Reading the interface of a minibinder for MntR

The starting design is a 77-residue minibinder with three helices, modelled against the bacterial transcriptional regulator MntR. Every structure and binding effect described here comes from computation rather than measurement.

Target: MASETVENYLKALHTLCEESPTGEAGLAKLATLLGVTKGTATSMVKRLVAMKLAKAQRYGGITLTASGKAAALDVLRRHRLIETFLVHTLGFDWSEVHAEAERLEHAVSPRLLDRLDVFLGRPTADPHGDPIPDAKGRIPGGNSTRTPARPLSECAKGSRVRIARIRNQSESFLKLLDAHKIRPGTIVTVTTIDPVAGTLELSTTPASARTKPLVLSTASAEGIAVEG

Starting design: GPTPQERRNYRELRRILQEDLESQRRPFTAFAEVSPDMSPEQAERRVRTLEAFFDQILEKMERDPALQRRFLAVLLQ

The binder's first helix meets the target around A107 and S109. Its second runs from the target's E4 and H106 to a nonpolar patch around F85, L86 and L90, and its third lies against the target's T89, R115, V118 and F119. Each mutant changes one binder residue in the parent sequence, meaning the best design so far.

1. F71, in the third helix, packs against the target's F85 and F119. What consequence does F71E have for binding? Prediction: binding becomes much weaker, and we keep the starting design. The mutant has no reliable pose. Glutamate probably fails to replace the aromatic packing and puts a charge where it is costly to bury.

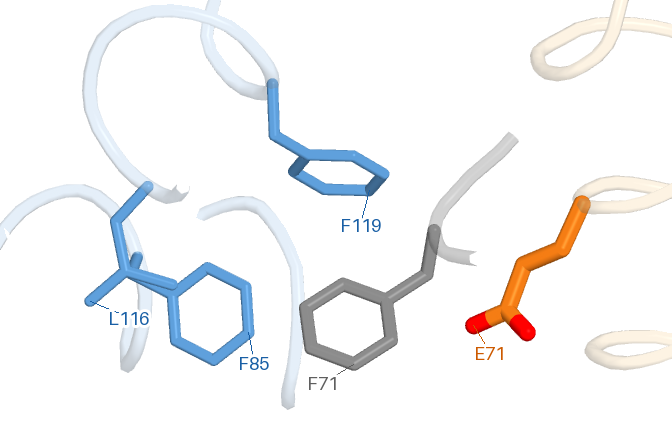
F71E overlaid on the parent's pose near target F85, L116 and F119, with the old side chain gray, the new one orange and target residues blue. Each close-up shows one of several predicted models, with close polar atoms joined by dashes; the text follows the consensus of the predictions, so the two can differ.

2. F31, in the first helix, packs on the target's R111 and L112 and hydrogen-bonds through its backbone to S109. Does binding get worse or better with F31Q? Prediction: much better, most likely, and this becomes the parent sequence. The binder shifts, leaving Q31 just grazing the target's M1, A2 and S3. Binder Q24, F28 and D37 gain contacts with target S109, A107 and S3 respectively, while binder E33 leaves A107 and binder R46 loses its salt bridge to E4. The benefit seems to come from the new pose more than from glutamine's own contacts.

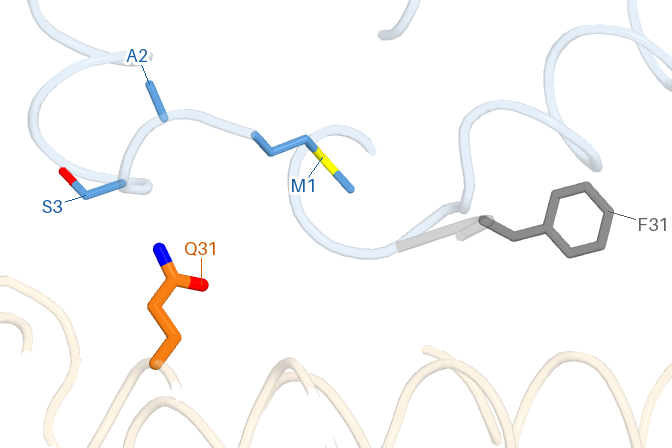
F31Q near target M1, A2 and S3, with the earlier binder overlaid on the mutant's pose.

3. F53, in the second helix, sits among the target's F85, L86, L104 and V108. Would you keep F53Y or drop it? Prediction: drop it; binding suffers badly. No dependable pose emerges. Tyrosine adds only a hydroxyl, which suggests that this nonpolar pocket is particular about shape and polarity.

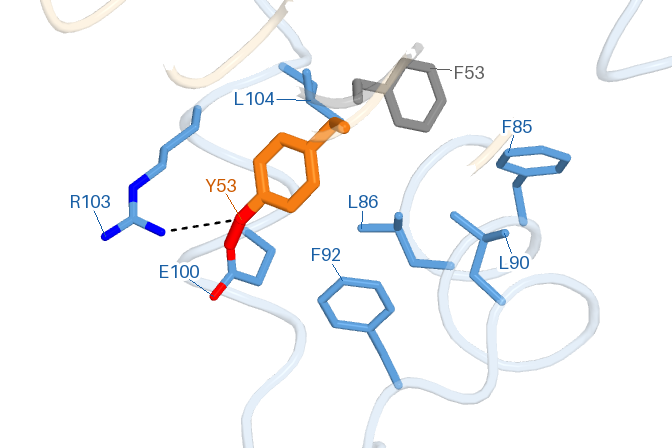
F53Y with target residues including F85, L86 and L104.

4. R46, in the second helix, packs on the target's H106 and hydrogen-bonds to its backbone. What does R46L do to binding? Prediction: binding becomes stronger, and the change joins the parent sequence. L46 packs on both H106 and A107, though the hydrogen bond goes and binder D37 loses touch with target S3. With the salt bridge already gone, a compact nonpolar side chain may suit this spot better than a long charged one.

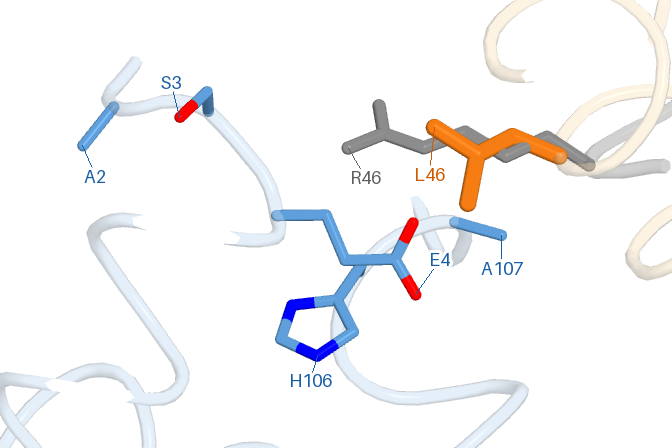
R46L near target E4, H106 and A107.

5. L50, one helical turn along, rests on the target's A107 and V108. Is binding worse or better with L50H? Prediction: worse, most likely, so leucine stays. H50 touches A107 and hydrogen-bonds to its backbone, but no longer packs on V108. The new bond apparently does not make up for leucine's nonpolar fit.

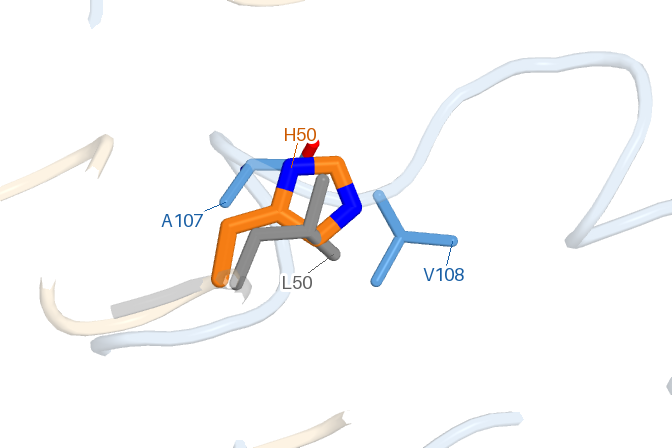
L50H beside target A107 and V108.

6. Return to F53, in its pocket of target F85, L86, L104 and V108. Would you keep F53I or drop it? Prediction: drop it; binding suffers greatly. As with tyrosine, the model finds no convincing pose. Isoleucine is nonpolar but smaller and branched, so the pocket seems to need phenylalanine's flat, unsubstituted ring.

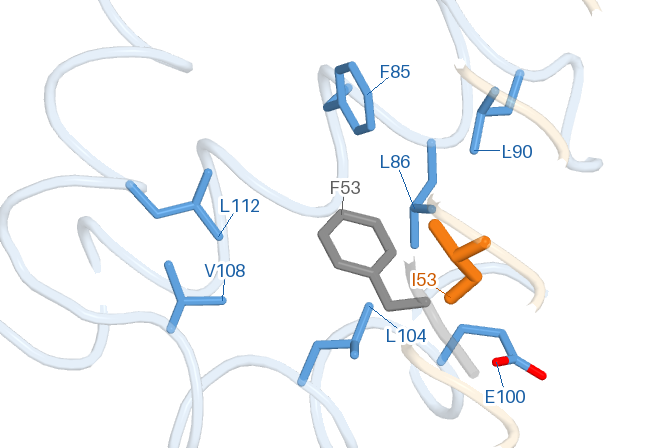
F53I with target residues including F85, L86, L104 and V108.

7. V74, in the third helix, packs on the target's R115, V118 and F119, and its backbone hydrogen-bonds to R115. What consequence does V74M have? Prediction: binding becomes weaker, and the parent sequence stands. M74 retains V118 and F119 but loses both interactions with R115. The longer side chain may hold the helix end away from that arginine.

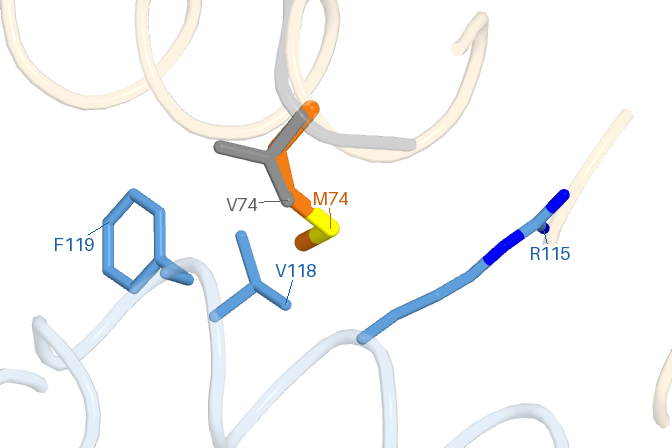
V74M beside target R115, V118 and F119.

8. D20, in the first helix, hydrogen-bonds to the target's S109. Does binding get worse or better with D20S? Prediction: far worse, most likely, so aspartate stays. S20 makes no lasting contact with the target, and the binder moves to a different pose. Serine, shorter and uncharged, probably cannot supply a bond that helps hold this helix in place.

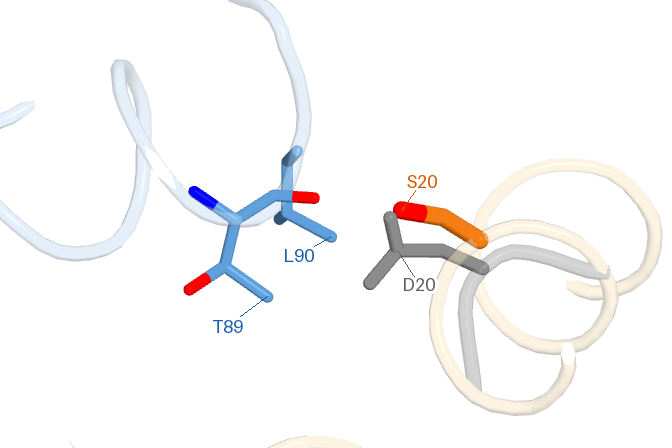
D20S near target T89 and L90, with the earlier binder overlaid on the mutant's pose.

9. Consider L50 again, lying on the target's A107 and V108. Would you keep L50I or drop it? Prediction: drop it; binding suffers. I50 touches the same residues, and binder Q24 even gains a hydrogen bond to the backbone of target S109. These contacts do not explain the decline, though isoleucine's branching near the backbone may suit the helix less well.

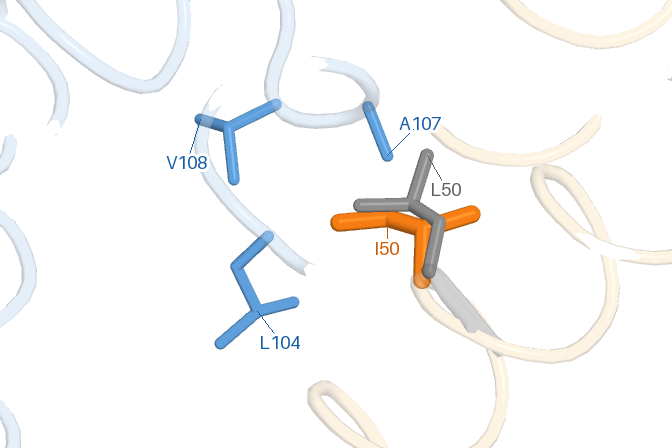
L50I beside target L104, A107 and V108.

10. Stay with L50 and its target partners A107 and V108. What does L50W do to binding? Prediction: binding becomes much weaker, and we retain leucine. W50 keeps both partners, reaches target L104 and L112, and hydrogen-bonds to the L104 backbone. Its neighbors pay, however: binder R45 loses a salt bridge to E4, L46 leaves H106 and F53 leaves V108. The large ring probably crowds them. Together with histidine and isoleucine, this points to a site suited to leucine's particular size and shape.

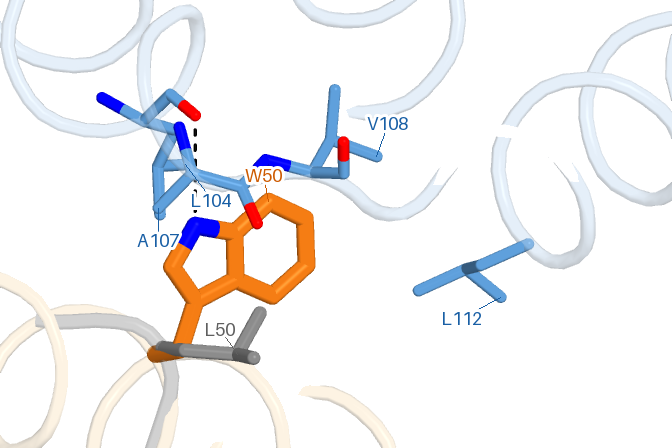
L50W among target L104, A107, V108 and L112.

11. M38, in the loop between the first two helices, only brushes the target's E4. Is binding worse or better with M38A? Prediction: better, most likely, and we carry the change forward. A38 has no persistent target contact, but binder Q31 now packs on target S3, D37 hydrogen-bonds to S3, and P36 packs on target R47. Trimming the methionine may let the loop settle closer.

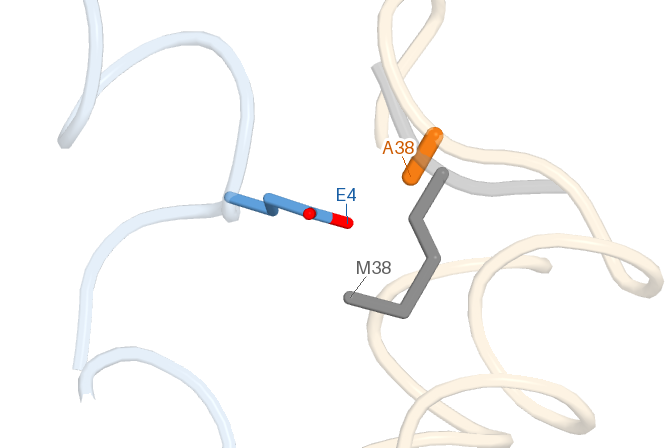
M38A near target E4.

12. R45, in the second helix, forms a salt bridge with the target's E4. Would you keep R45Y or drop it? Prediction: drop it; binding suffers severely. Y45 hydrogen-bonds to target R103 instead. Binder P36 and D37 lose their packing on target R47 and T5, and binder V74 loses its backbone bond to R115. The charge pair probably steadies the interface well beyond its own position.

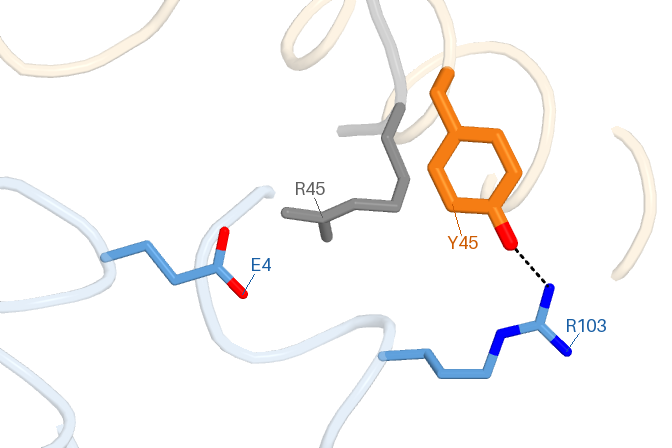
R45Y with target E4 and R103.

13. F54, in the second helix, packs on the target's L112. What consequence does F54N have? Prediction: essentially none; binding is about the same, and the parent sequence stands. N54 makes no regular target contact, while binder D20 picks up packing on L112. The ring's contribution appears to be small or replaceable.

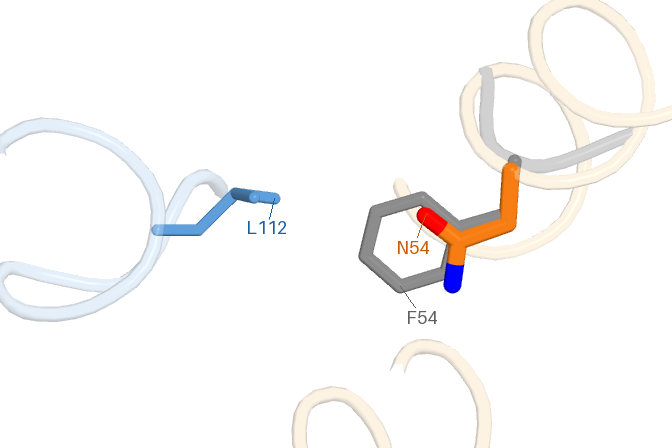
F54N near target L112.

14. I57, also in the second helix, packs on the target's F85 and L90. Does binding get worse or better with I57E? Prediction: much worse, most likely, so isoleucine stays. The mutant cannot be placed with confidence. As at binder position 71, the likely trouble is a charge replacing nonpolar packing against F85.

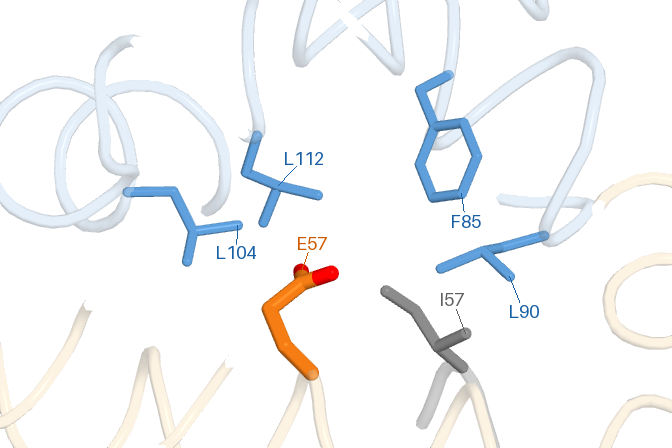
I57E overlaid on the parent's pose near target F85, L90, L104 and L112.

15. Q77, at the binder's C-terminus, lightly touches the target's R111 and R115. Would you keep Q77E or drop it? Prediction: either way; binding hardly shifts, and we leave the parent sequence alone. E77 forms a salt bridge with R115, but at a chain end that is probably mobile and exposed to water, such a pair may be worth little.

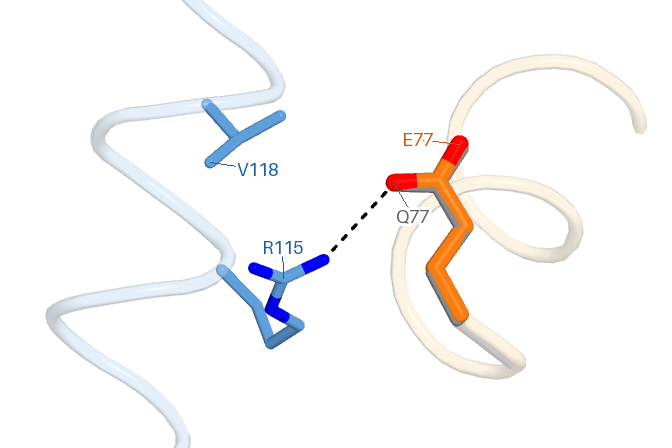
Q77E near target R115 and V118.

The best design overall carries F31Q, R46L and M38A. It is predicted to bind much better than the starting design, with a confidently modelled interface.

Final design: GPTPQERRNYRELRRILQEDLESQRRPFTAQAEVSPDASPEQAERLVRTLEAFFDQILEKMERDPALQRRFLAVLLQ

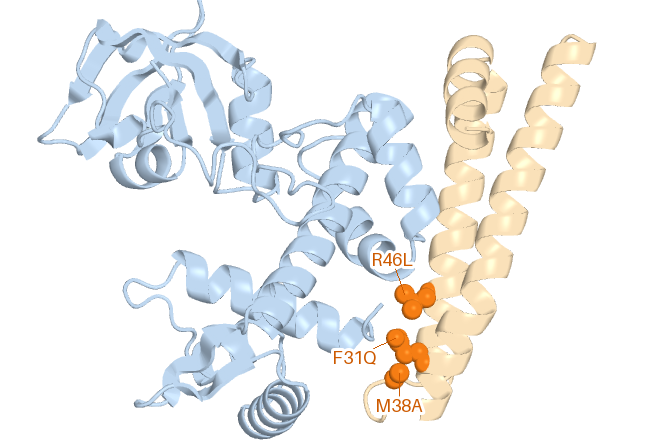
The final complex, with the target pale blue, the binder pale orange and side chains that differ from the start shown as orange spheres.

What, then, does MntR want from a binder? The predictions favor a nonpolar core, with binder F53, I57 and F71 gathered around the target's F85 and reaching L86, L90, L104 and F119. They favor phenylalanine specifically at 53, leucines at 46 and 50 along target H106 to V108, and a compact valine at 74 beside target R115.

Around that core, they favor binder D20 bonding to target S109 and binder R45 pairing with target E4. Glutamine at 31 and a small residue at 38 go with a pose that brings the binder's loop against the target's N-terminal region and R47. Positions 54 and 77 look more forgiving. The predictions argue against charge in the core, extra bulk at 50 or 74, and trading a good nonpolar fit or a steadying salt bridge for a new hydrogen bond.